The starting design is a 78-residue minibinder that lays two helices against a bacterial Lrp/AsnC family transcriptional regulator. All structures and shifts in binding described here are computed, and none has been checked by experiment.

Target sequence: MSDKIDDIDVRLLEILQKRGRMKRNELAERVGLTTPAVSERMRKMEEKGIIKGYGAVTDARKLHLDMTAFIFVISESSRFYPSIIRQAENEVEIQECHAITGGGSHLLKVRTRNTASLEKLLGRIQSWQGVLSTRTNIVLSSPKETTAVTLAHLKNRQKEDE

Starting binder sequence: SNVTPEELAQYLAEARGIFNRMLARIEELKGIWQRSASSQEKEDAVREAGEIIAAMEAILLKGKDMTVKLRRQIAAAQ

On the binder's first helix, Arg16 forms a salt bridge with target Glu119, while Leu23, Ile26 and Glu27 gather around target Thr115. On the second, Ile53 and Glu57 face a target strand, and Leu60 rests against a target helix. Throughout, residues belong to the binder unless marked as the target's.

## Mutant 1: Glu57Asp

Glu57Asp is predicted to weaken binding relative to the start. Glutamate hydrogen-bonds to target Thr134 and Thr136, including the latter's backbone. Aspartate keeps the charge but is one carbon shorter, perhaps too short to reach, and the mutant has no reliable modelled placement.

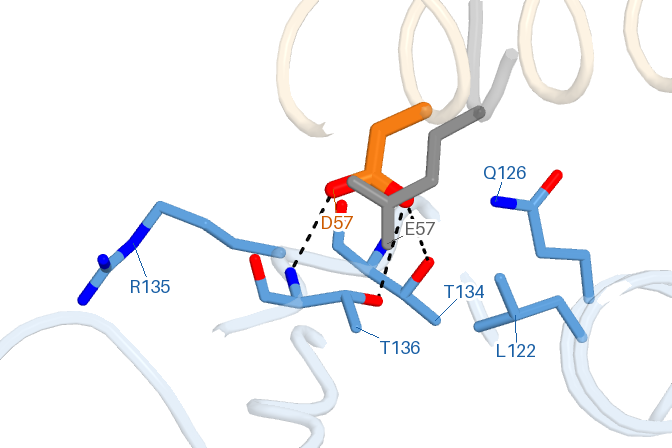
Glu57Asp beside target Thr134 and Thr136, with the old side chain gray, the new one orange and target residues blue. Only one of the repeated predictions is pictured each time, with dashes for its possible hydrogen bonds; the description keeps to bonds found in a majority of the models.

## Mutant 2: Leu61Ala

Leu61Ala is predicted to destabilize the complex. Leu61 hydrogen-bonds through its backbone to target Gln126, which alanine could also do. The mutant's position is uncertain, so the contacts leave this loss unexplained.

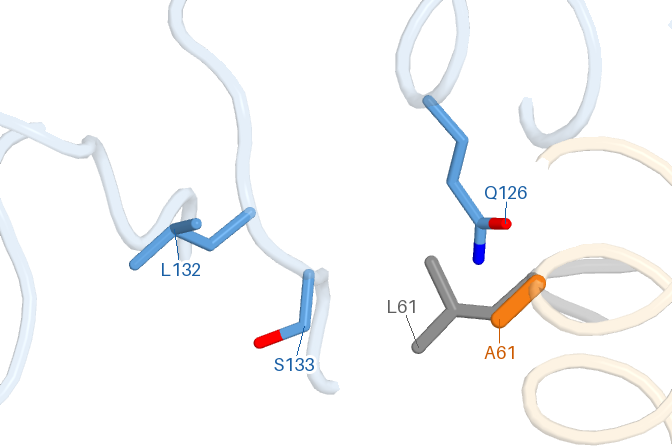
Leu61Ala near target Gln126, Leu132 and Ser133.

## Mutant 3: Glu57Gln

With Glu57Gln, binding is predicted to weaken. Glutamine preserves length and can hydrogen-bond, yet no dependable arrangement emerges. The target's threonines may prefer a charged carboxylate to a neutral amide.

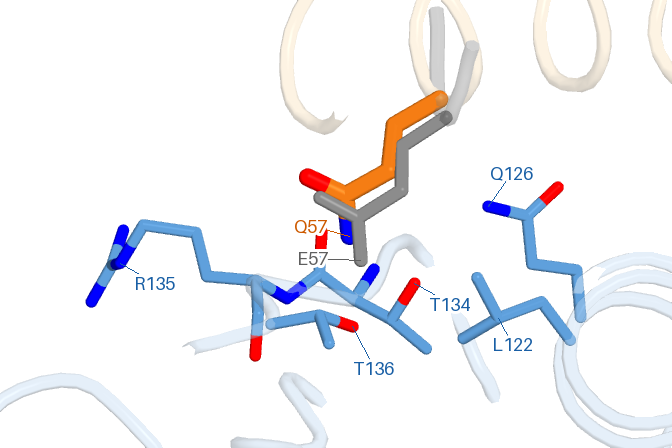
Glu57Gln overlaid on the earlier pose, by target Thr134 and Thr136.

## Mutant 4: Glu57Val

Glu57Val is predicted to destabilize the complex. Valine's short, nonpolar side chain cannot reproduce glutamate's hydrogen bonds, which may be why the binder's placement becomes unclear.

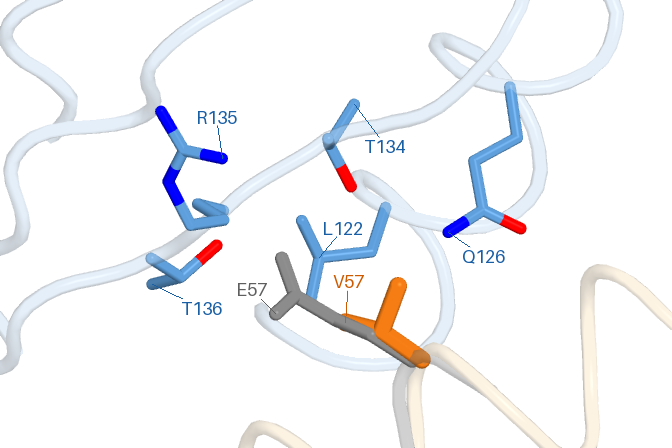
Glu57Val laid onto the earlier pose, facing target Thr134, Arg135 and Thr136.

## Mutant 5: Leu23Ala

Leu23Ala is predicted to strengthen binding greatly. Leucine touches target Thr115 and Ala116, whereas alanine touches only the threonine. Ile26 gains contact with target Ile138, while Lys30 and Val46 ease away from target Met67 and Leu140, respectively. Less bulk may let the helix seat better. This mutant becomes the running best.

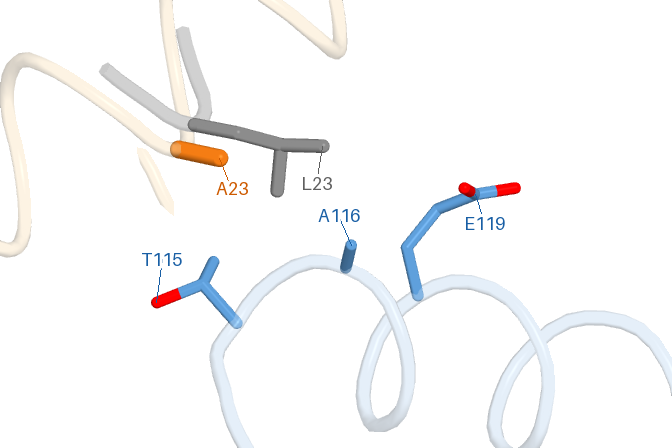
Leu23Ala beside target Thr115, Ala116 and Glu119.

## Mutant 6: Met56Asn

Added to the running best, Met56Asn is predicted to destabilize the complex severely. Packing against target Glu119 gives way to a hydrogen bond with it, and Arg16 loses its salt bridge there. Contacts from Glu27 to target Thr115 and Trp33 to target Ser141 also go. The new bond apparently cannot repay these losses.

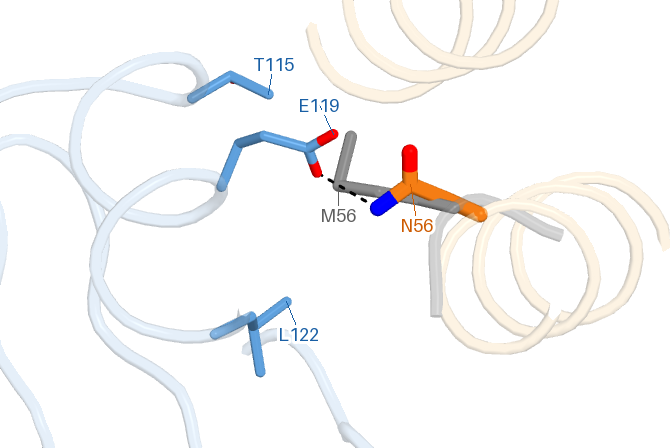
Met56Asn among target Thr115, Glu119 and Leu122.

## Mutant 7: Ile26Phe

Ile26Phe is predicted to weaken binding. The ring keeps contact with target Ile138 but trades target Thr115 for Met67. Glu27 and Lys30 lose their hydrogen bonds to the target, suggesting that the added bulk disturbs its neighbors.

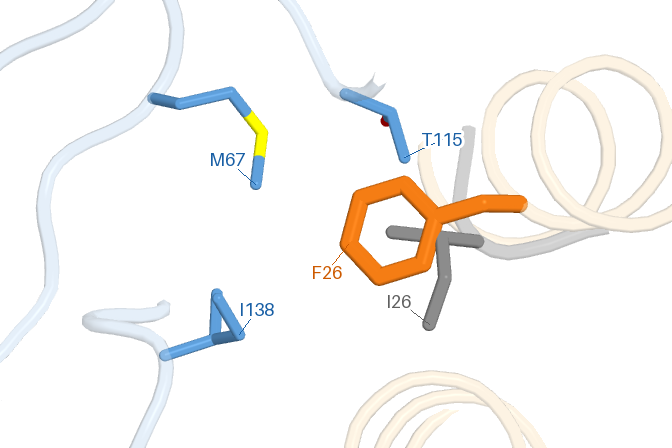
Ile26Phe with target Met67, Thr115 and Ile138.

## Mutant 8: Ile26Lys

For Ile26Lys, the prediction is much weaker binding. Isoleucine lies against target Thr115 and Ile138, where a partly buried charge would probably be costly. The model is too uncertain to show lysine's contacts.

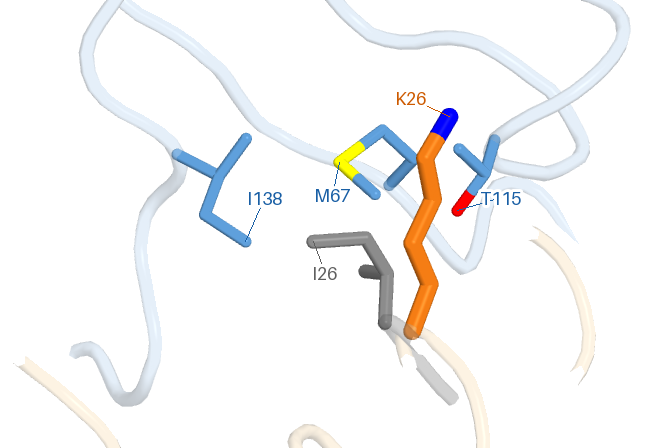
Ile26Lys overlaid on the earlier pose, near target Met67, Thr115 and Ile138.

## Mutant 9: Glu57Met

Glu57Met is predicted to destabilize the complex greatly, and it yields no trustworthy geometry. Methionine is long enough to reach the target strand but lacks glutamate's oxygens, so reach alone seems insufficient.

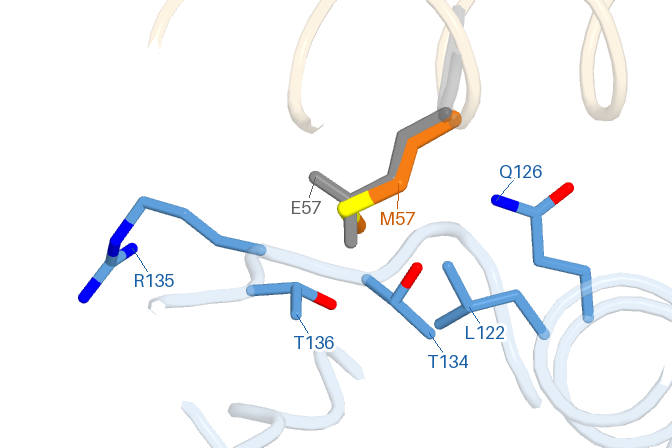
Glu57Met laid onto the earlier pose, beside target Thr134 and Thr136.

## Mutant 10: Glu57Val

Glu57Val, now in the Leu23Ala background, is predicted to weaken binding sharply. Again the binder cannot be placed reliably. Glutamate here also bonds to the backbone of target Arg135, so there may be more to lose.

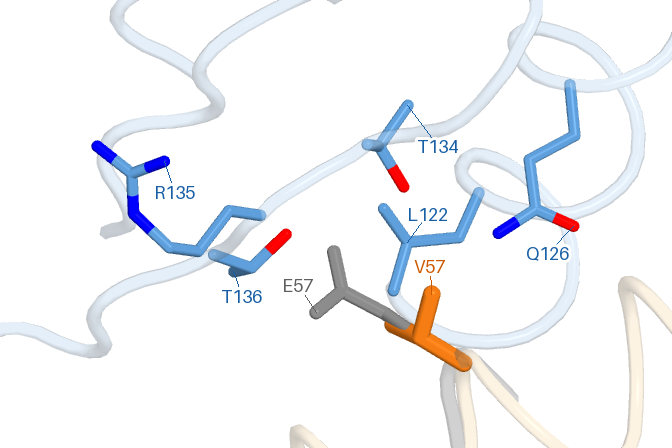
Glu57Val superimposed on the earlier pose, by target Arg135 and Thr136.

## Mutant 11: Leu61Val

The change Leu61Val is predicted to destabilize the complex. Valine keeps the backbone bond to target Gln126 and adds packing on target Ser133. However, Glu57 loses its bond to target Gln126, and Ile26 and Leu60 each lose some packing. Those losses may outweigh the local gain.

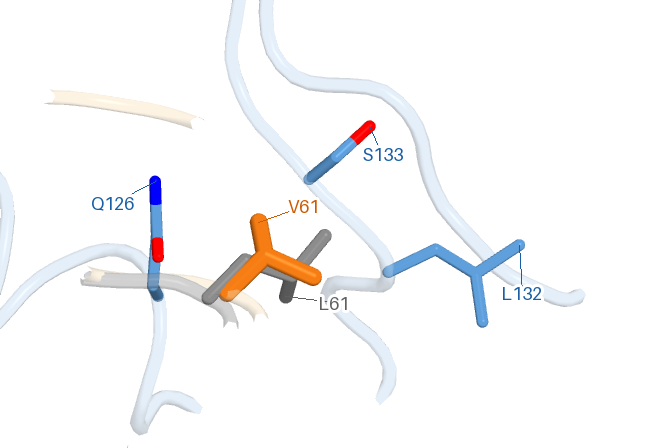
Leu61Val next to target Gln126 and Ser133.

## Mutant 12: Ile53Ser and Leu60His

Together, Ile53Ser and Leu60His are predicted to weaken binding greatly. Serine exchanges packing on target Thr136 and Ile138 for a hydrogen bond to that threonine's backbone. Histidine bonds to target Gln126, giving up leucine's seat on target Glu119, Leu122 and Gly123, and the binder shifts. Lost hydrophobic packing is a likely cause, though the two effects cannot be separated.

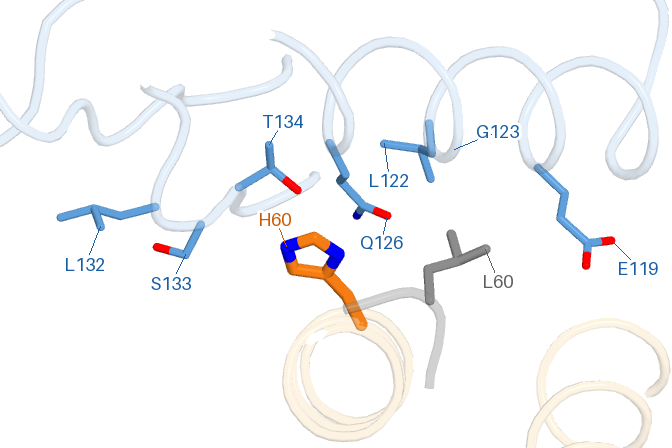
Leu60His among target Glu119, Leu122, Gly123 and Gln126.

## Mutant 13: Val46Ala

Val46Ala is predicted to stabilize the complex. Both side chains only graze target Leu140, so the contacts offer no explanation. The change joins Leu23Ala in the running best.

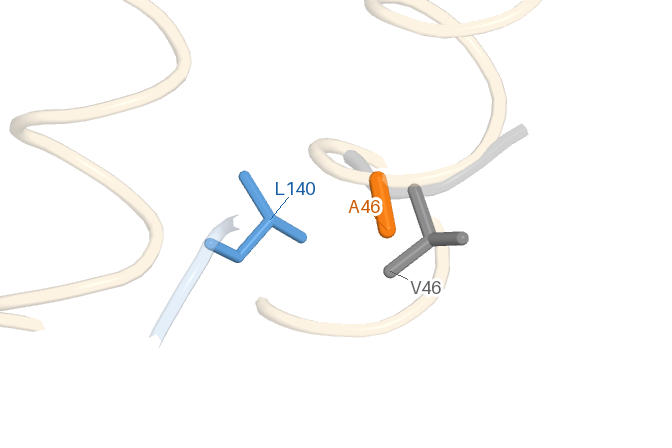
Val46Ala near target Leu140.

## Mutant 14: Glu57Ala

With Glu57Ala, binding is predicted to weaken drastically. A methyl group can replace neither glutamate's hydrogen bonds nor its packing along the target strand, which probably explains why no clear binding mode appears.

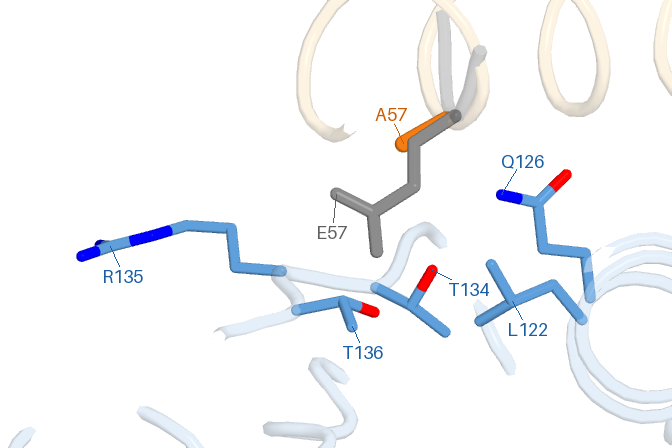
Glu57Ala overlaid on the earlier pose, opposite target Thr134, Arg135 and Thr136.

## Mutant 15: Ala49Ile and Lys64Arg

Together, Ala49Ile and Lys64Arg are predicted to strengthen binding. Isoleucine reaches target Ile138, where alanine has no steady contact. Arginine retains lysine's bonds to the backbone of target Gln126 and Val131, extends them to target Leu132, and lies against target Ser127. Leu61 gains packing on target Gln126, although Ile26 and Gln34 lose contacts.

Either the added nonpolar surface or arginine's broader array of hydrogen-bond donors could be responsible. Both changes pass into the running best.

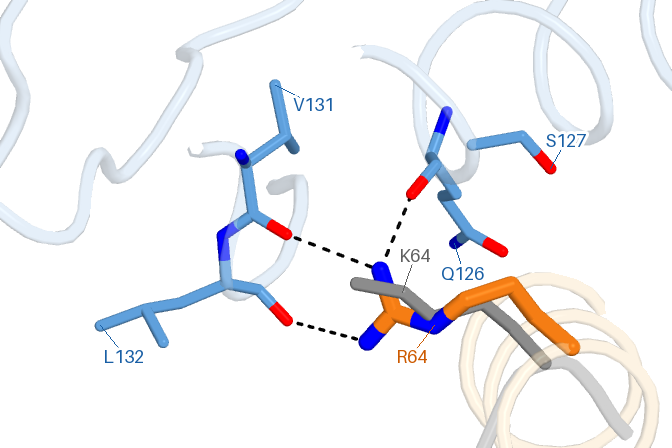
Lys64Arg with target Gln126, Ser127, Val131 and Leu132.

## Mutant 16: Glu27Asn and Met56His

Combining Glu27Asn and Met56His is predicted to destabilize the complex severely. Position 27 still only brushes target Thr115, and histidine, like methionine, rests on target Glu119. Leu60 loses contact with target Gly123, but Ile26 and Lys30 gain packing. The contacts explain neither the size of the loss nor which change causes it.

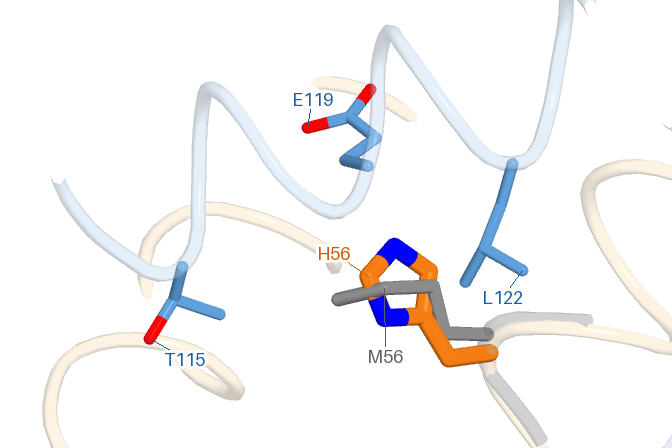
Met56His near target Thr115, Glu119 and Leu122.

## Mutant 17: Arg64Glu

Arg64Glu is predicted to weaken binding. Contact with target Ser127 survives, but the bonds to the backbone of target Gln126, Val131 and Leu132 vanish. The likely reason is that backbone carbonyls need a hydrogen-bond donor, which a carboxylate cannot supply.

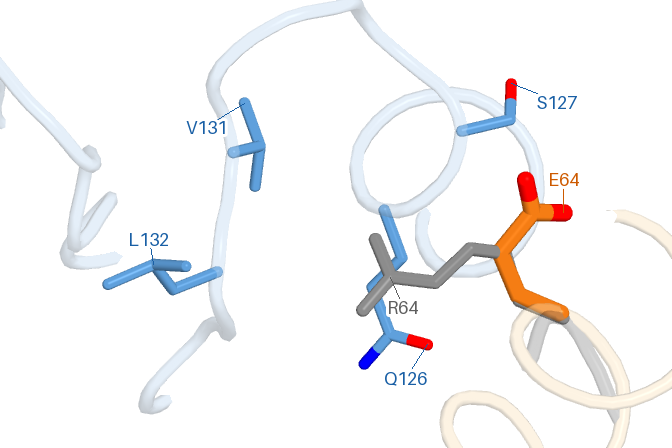
Arg64Glu beside target Gln126, Ser127, Val131 and Leu132.

## Mutant 18: Phe19Leu and Ile53Ala

Pairing Phe19Leu with Ile53Ala is predicted to destabilize the complex. Leucine preserves phenylalanine's contact with target Glu119, whereas alanine scarcely reaches target Thr136 and Ile138, both covered by isoleucine. That gap may outweigh new contacts from Ile26 and Glu27, but neither change is tested alone.

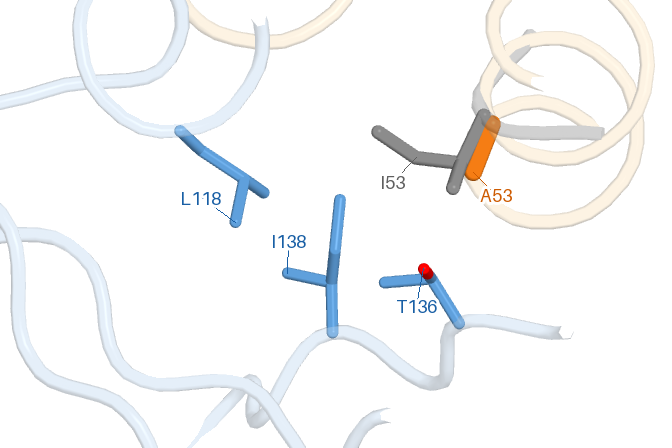
Ile53Ala facing target Leu118, Thr136 and Ile138.

## What the target wants

The best design overall is mutant 15, which carries Leu23Ala, Val46Ala, Ala49Ile and Lys64Arg. It is predicted to bind far more strongly than the start, through a confidently modelled interface.

Final binder sequence: SNVTPEELAQYLAEARGIFNRMAARIEELKGIWQRSASSQEKEDAAREIGEIIAAMEAILLKGRDMTVKLRRQIAAAQ

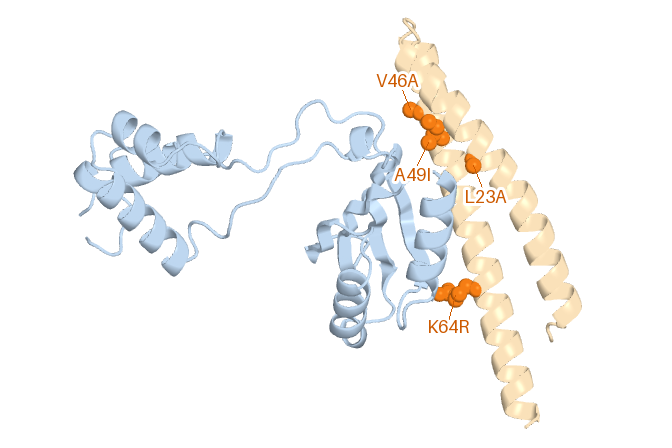
The final complex, with the target pale blue, the binder pale orange and side chains that differ from the start as orange spheres.

The predictions favor glutamate at binder position 57, hydrogen-bonded to the target strand from Thr134 to Thr136, over every shorter or uncharged replacement tried. Around it they favor nonpolar packing from Ile53, Met56 and Leu60, with leucine kept at 61 and isoleucine at 26. Position 64 is best served by a long donor to the target backbone, and arginine there is favored together with isoleucine at 49. The evidence for positions 49, 53 and 60 comes only from paired changes.

At 23 and 46, the predictions favor alanine over the larger starting residues. They argue against a ring or positive charge at 26, an acid at 64, and trading the second helix's hydrophobic packing for isolated hydrogen bonds.